Designing a minibinder against YbaQ

A helical phenylalanine, set among leucines, isoleucines and a proline, marks the binding site on YbaQ, a putative bacterial helix-turn-helix transcriptional regulator. Here an 89-residue minibinder was edited against that site. All structures were computational models, and all binding outcomes were predictions drawn from them, not measurements.

Target sequence: MSETDTRVSHPGLILKASFMDPLGISINRLARLIHVPPNRISAIVNGKRAITADTALRLERFFGIAAKNWMHLQADYDLDVERRESWLKIAASITPGNKKA

Starting binder: MSKKEKLEEAKKKRLEAAKLLLKYAKKRYGNEKVLEIAEKVFEAGEEGDYEKWLKALEELEKEDDDKGFFYDAFKFLFEKYFELKKELQ

Modelled complex:
């Protein structure tokens, strides 16, 4: 992440840079170790696929990082993307529930 | 490469990982106390000071409002390094 970049990172970047790289674990090796197809890991680390609950539990077992934390990282990313892409349209189309029509 | 050189290279990779995690945390979270303590854990790891690192890590465990994510992550990144460093003394 650059210092000027305000975007939330895809959790796959964090998986790759903060957990796999320090251990020298490749995409193929991690996939074998946690019993998932290699292209699932590849898609996740390249930001093309979400970390699901199933994957989060496997990552918890392997790395010791609670599955909830992987899910929180994913939720933060999903919200950041959706807010950037859709917030203006969403806000324009919906009256807040505490306002009178 | 010597055993010490391999250990210092592994430390360097872990510092890079921890720095990226801190940058992510600063942009994502508004809990400045947790971030402040996480920075102390990073600094102690950078200095290679085990006692300072352990004290900061224990403090982080008490304050981490994401159910221990920063605690778990910084422990993961540095624990093995300090174990090996201690064995080389």
């Amino acid at each position: 992440m650059s210092e000027t970049d305000t975007r939330v990172s895809h959790p796959g970047l964090i998986l790759k840079a903060s957990f796999m790289d320090p251990l020298g674990i490749s995409i193929n090796r991690l996939a074998r170790l946690i019993h998932v197809p290699p292209n699932r890991i590849s898609a996740i680390v390249n930001g093309k696929r979400a970390i699901t609950a199933d994957t989060a539990l496997r990552l918890e077992r392997f790395f010791g990082i609670a599955a909830k934390n992987w899910m929180h990282l994913q939720a933060d990313y999903d919200l950041d993307v959706e807010r950037r892409e859709s917030w203006l349209k969403i806000a324009a189309s919906i009256t807040p529930g505490n306002k009178k029509a | 490469m010597s055993k010490k050189e391999k250990l210092e290279e592994a430390k360097k990779k872990r510092l890079e990982a921890a720095k990226l995690l801190l940058k992510y945390a600063k942009k994502r979270y508004g809990n400045e106390k947790v971030l402040e303590i996480a920075e102390k854990v990073f600094e102690a790891g950078e200095e290679g000071d085990y006692e300072k690192w352990l004290k900061a890590l224990e403090e982080l465990e008490k304050e981490d409002d994401d159910k221990g994510f920063f605690y778990d992550a910084f422990k993961f990144l540095f624990e093995k390094y300090f174990e090996l460093k201690k064995e080389l003394q």

The binder began with two helices against the target. On helix 4, Ala73 and Phe76 met that phenylalanine, Phe19, while Phe69 lay against target Ile65, Asn69 and Leu73. On helix 1, Tyr24 touched target Val8, Ile14 and Leu73, and Arg28 formed a salt bridge with target Asp76. Each step edited the best design so far.

Step 1. A17G/D72E gave a predicted gain and was kept. On helix 4, Asp72 had only rested against target Ile65; the longer Glu72 also hydrogen-bonded to target Asn69 and the Ala66 backbone. On helix 1, Gly17 retained alanine's backbone hydrogen bond to target Ser18. Glutamate's reach probably helped, though the edits were not separated.

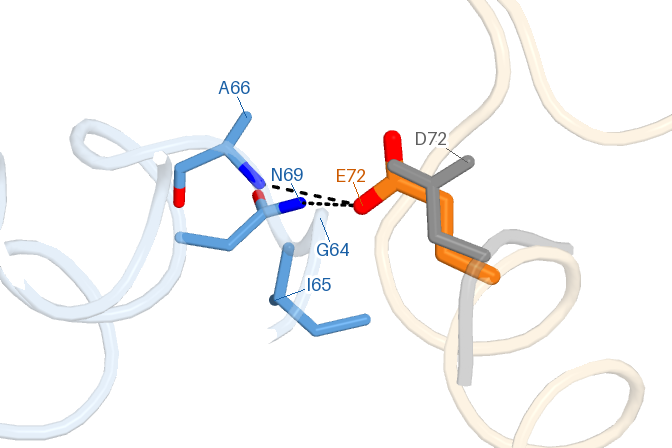
D72E near target Ile65, Ala66 and Asn69, with the old side chain gray, the new one orange and target residues blue. These views use one predicted model apiece and draw its polar contacts as dashes; the text goes by what most predictions agree on, which may be fewer bonds.

Step 2. K23Y/K27L/F69M underperformed in silico. Tyr23 and Leu27 spread along the target's N-terminal loop, from Thr6 to Val8, but Met69 lost the ring's contacts with target Phe19 and Ile65. A slender, flexible side chain may have filled this hydrophobic patch less well.

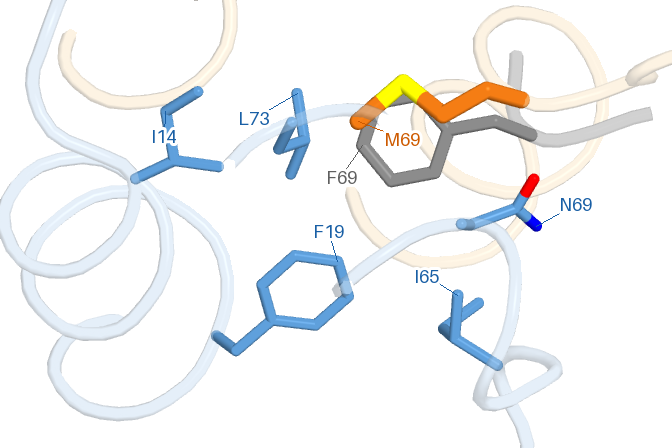
F69M among target Ile14, Phe19, Ile65, Asn69 and Leu73.

Step 3. L21Q/F69W brought a large predicted loss. No reliable complex emerged, so the new contacts were unknown. Tryptophan may have been too bulky for the space between target Phe19 and Leu73, but the polar glutamine also replaced a leucine that had touched target Ser18.

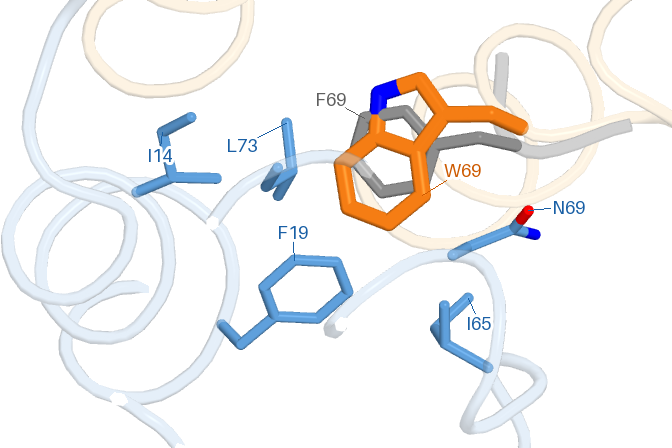
F69W with target Phe19, Ile65 and Leu73.

Step 4. L21M/K27E made a poorer predicted binder. Met21 met target Ser18 as leucine had. Lys27 had hydrogen-bonded to the target's Thr6 backbone and leaned on Val8, whereas Glu27 only grazed that loop, perhaps because its negative charge was unwelcome near target Asp5.

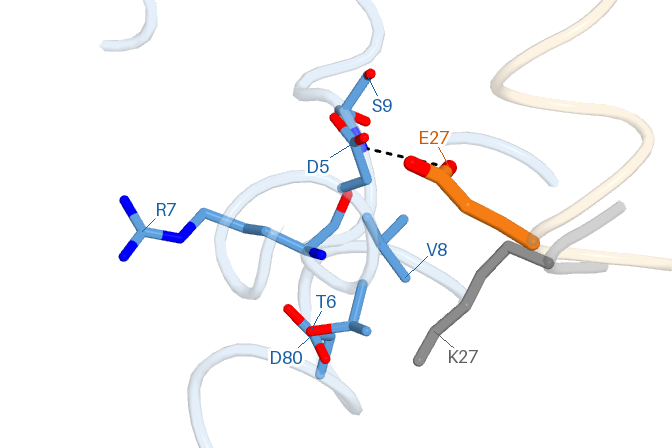
K27E beside target Asp5, Thr6, Arg7 and Val8.

Step 5. R14L/E72D/F76Y was expected to reduce affinity. Tyr76 kept phenylalanine's contacts and added a hydrogen bond to the target's Phe19 backbone. However, Leu14 largely withdrew from target Pro22, and Asp72 gave up the hydrogen bonds to target Ala66 and Asn69, again suggesting that length mattered there.

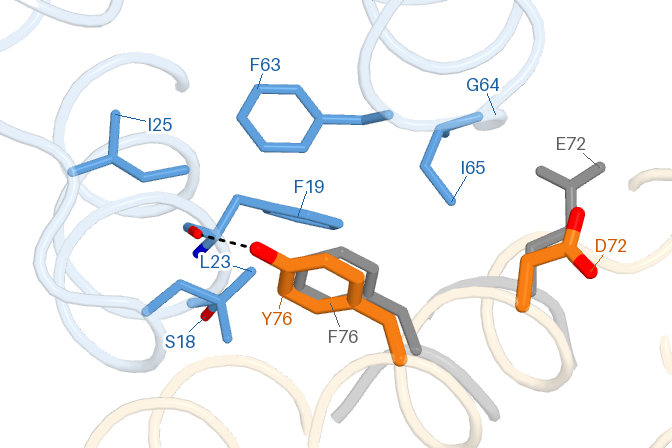
F76Y and E72D with target Phe19, Leu23, Phe63 and Ile65.

Step 6. For F69G/E72P/F76L, the predicted effect was negative. Gly69 vacated the hydrophobic patch, Pro72 touched target Gly64 without glutamate's hydrogen bonds, and Leu76 held target Leu23 and Phe63 but lost Phe19. Binder Ala73 picked up target Phe19 and Ile65, apparently too little compensation.

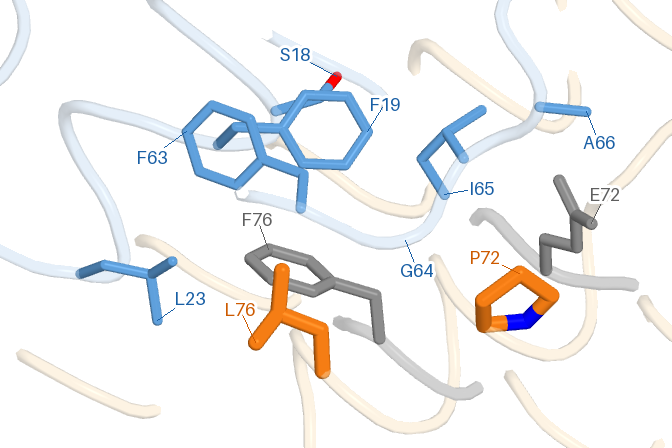
F76L and E72P near target Phe19, Leu23, Phe63 and Gly64.

Step 7. G17P/L77A underperformed badly in silico, and its placement on the target was uncertain. Proline lacks an amide hydrogen and could have distorted helix 1 where Gly17 had bonded to target Ser18. Alanine, meanwhile, was probably too short to cover target Ser18 and Pro22 as Leu77 had.

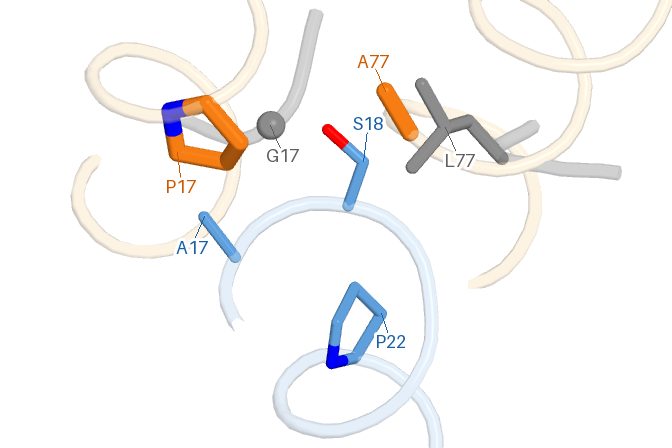
G17P and L77A by target Ala17, Ser18 and Pro22.

Step 8. L21V/K27G was a better predicted binder and became the best design so far. Val21 drew back from target Ser18, and Gly27 gave up lysine's hold on target Thr6 and Val8. The contacts did not explain the result, although they suggested that these interactions were dispensable.

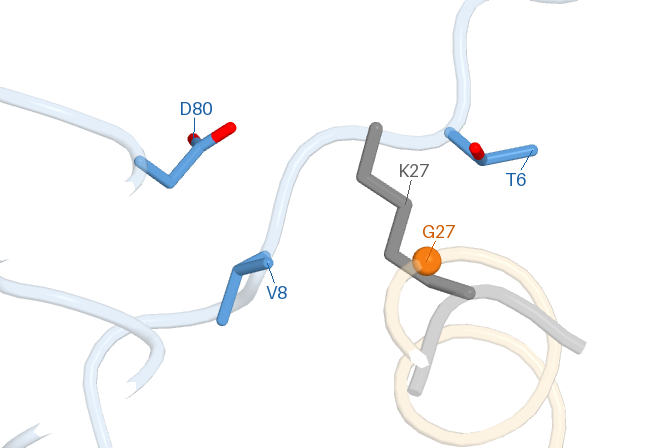
K27G near target Thr6 and Val8.

Step 9. L20Y/G68L was expected to reduce affinity sharply. On helix 1, Tyr20 met target Ala17 instead of Leu13, while Leu68, in the loop before helix 4, only brushed target Asn69, as glycine had. Binder Tyr24 lost target Val8 and its hydrogen bond to Asp76, and binder Tyr29 reached target Leu73. The larger ring may have displaced helix 1.

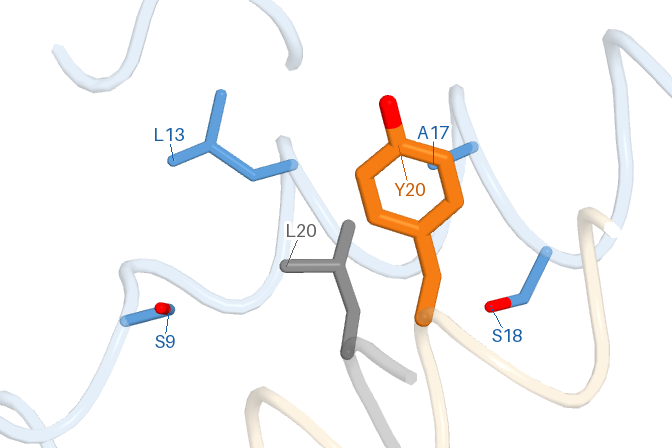
L20Y with target Ser9, Leu13, Ala17 and Ser18.

Step 10. R14F/G27L/V34I outperformed the best design so far in silico and replaced it. Arg14 had touched target Pro22; Phe14 covered Leu23 too, plausibly a better match for those nonpolar side chains. Leu27 settled against target Thr6, while position 34, on helix 2, stayed off the interface. Binder Phe69 also gained target Ile14 and a backbone hydrogen bond to Asn69.

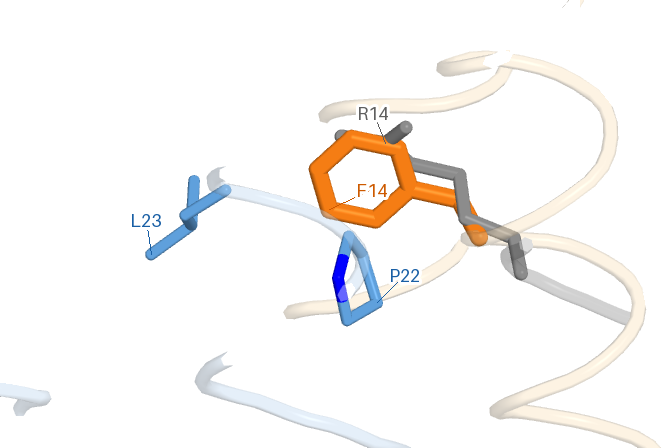
R14F beside target Pro22 and Leu23.

Step 11. With R28N/E72I, the predicted loss was large, and no trustworthy pose was found. Neutral asparagine could not reproduce arginine's salt bridge to target Asp76, nor could isoleucine make glutamate's hydrogen bonds to target Ala66 and Asn69. Either loss may have been responsible.

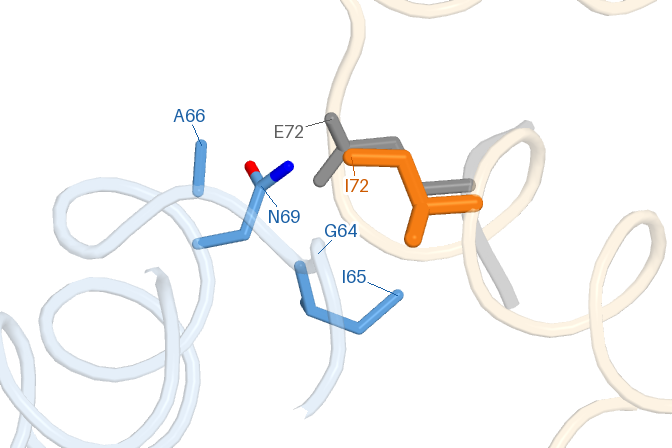
E72I, laid onto the earlier design's pose, near target Ile65, Ala66 and Asn69.

Step 12. D65E/F69A made a far poorer predicted binder, with no dependable model of the complex. The binder's loop residue Asp65 had scarcely reached target Lys68, whereas Phe69 had spanned target Ile14, Phe19, Ile65, Asn69 and Leu73. Removing the ring was the likelier cause, although step 6 had lost it at less cost.

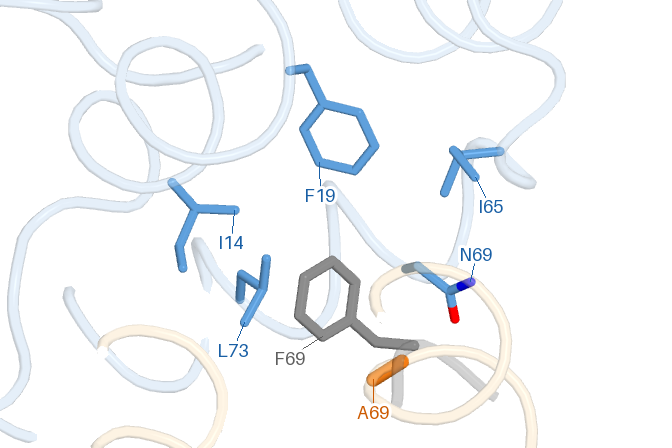
F69A amid target Ile14, Phe19, Ile65 and Leu73.

Step 13. L20Y/G68L, the pair from step 9, now gave a predicted gain and was carried forward. Tyr20 traded target Ile14 for Ala17 but this time kept Leu13, while Leu68 lost glycine's backbone hydrogen bond to target Asn69. Binder Tyr24 again left target Val8 but held Asp76, and binder Lys23 gained a salt bridge to target Asp5. The edits of step 10 had apparently changed how the pair was accommodated.

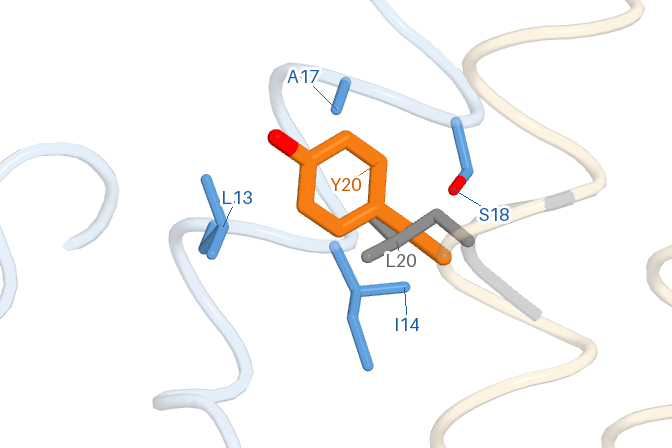
L20Y with target Leu13, Ile14, Ala17 and Ser18.

Step 14. The predicted effect of L27I/E72P/L77F was strongly negative, and the binder could not be placed with confidence. Proline removed the carboxylate that had bonded to target Ala66 and Asn69, and may have strained helix 4. Phe77 might have crowded target Ser18 and Pro22, and the role of Ile27, replacing the leucine on target Thr6, was unclear.

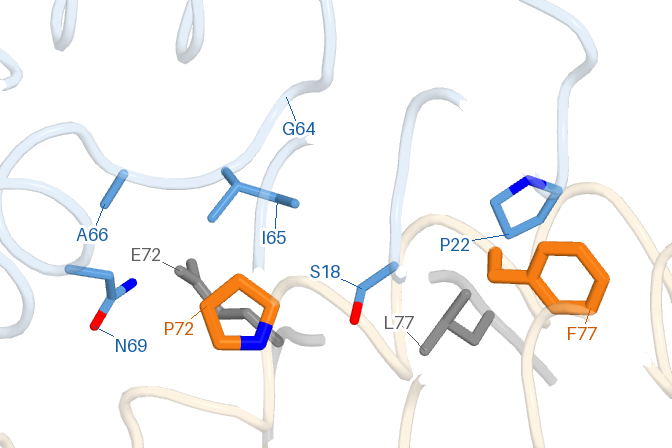
E72P and L77F with target Ser18, Pro22, Ala66 and Asn69.

Step 15. K3R/L27G/E47N left predicted affinity essentially unchanged and was not adopted. Positions 3 and 47 had no lasting target contact before or after, and Gly27 released target Thr6. The binder lost its salt bridge to target Asp5 and some helix 4 packing, while its Tyr24 regained target Val8, perhaps an even trade.

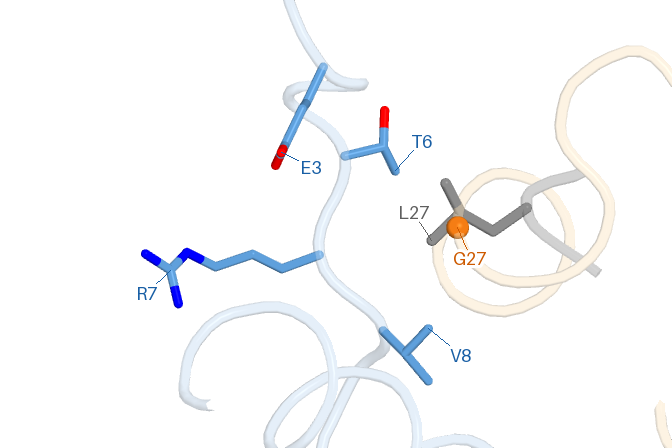
L27G beside target Thr6, Arg7 and Val8.

Step 16. L27G/D66S produced a predicted loss. Helix 1 changed much as in step 15, but in the binder's loop Ser66 lost the backbone hydrogen bond to target Lys68, and Lys67 and Phe69 lost theirs to target Asn69. The comparison pointed toward D66S, without isolating it; aspartate may have steadied the loop.

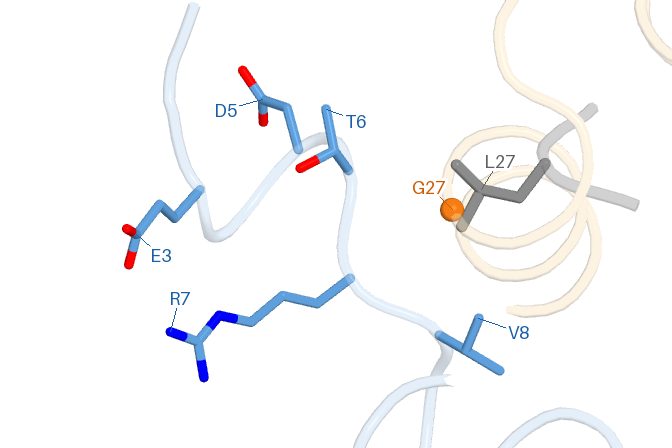
L27G near target Asp5, Thr6, Arg7 and Val8.

The best design overall came from step 13 and carried R14F/A17G/L20Y/L21V/K27L/V34I/G68L/D72E. It was a far better predicted binder than the start, with a confidently modeled interface.

Final binder: MSKKEKLEEAKKKFLEGAKYVLKYAKLRYGNEKILEIAEKVFEAGEEGDYEKWLKALEELEKEDDDKLFFYEAFKFLFEKYFELKKELQ

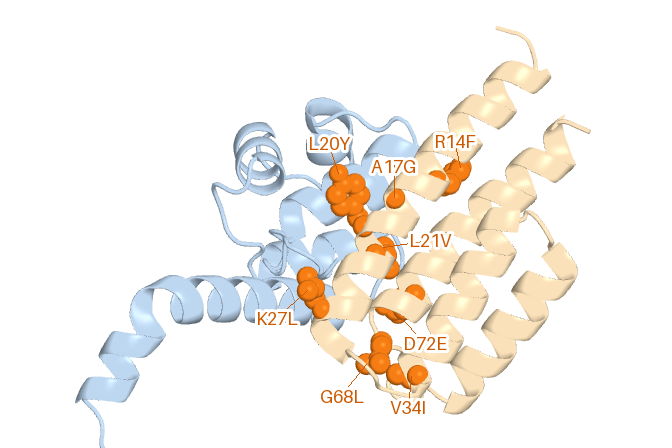
The final complex, with the target pale blue, the binder pale orange and side chains that differ from the start as orange spheres.

For this target, the predictions favored a hydrophobic center with polar anchors around it. Binder Phe69 and Phe76 covered the surface around target Phe19, with Phe14 and Leu77 on target Pro22. Glu72 had the reach to bond with target Ala66 and Asn69, Arg28 and Tyr24 held target Asp76, and Asp66 sat in a loop that made backbone hydrogen bonds to target Lys68 and Asn69. Gly17 lay against target Ser18, while tyrosine at binder position 20 depended on its background. Position 27 tolerated glycine or leucine.

The predictions disfavored designs that replaced Phe69, shortened or neutralized Glu72, put proline in the contacting helices, or removed Arg28, Asp66 or Leu77. Because every edit came with others, these were trends across designs, not the effects of single residues.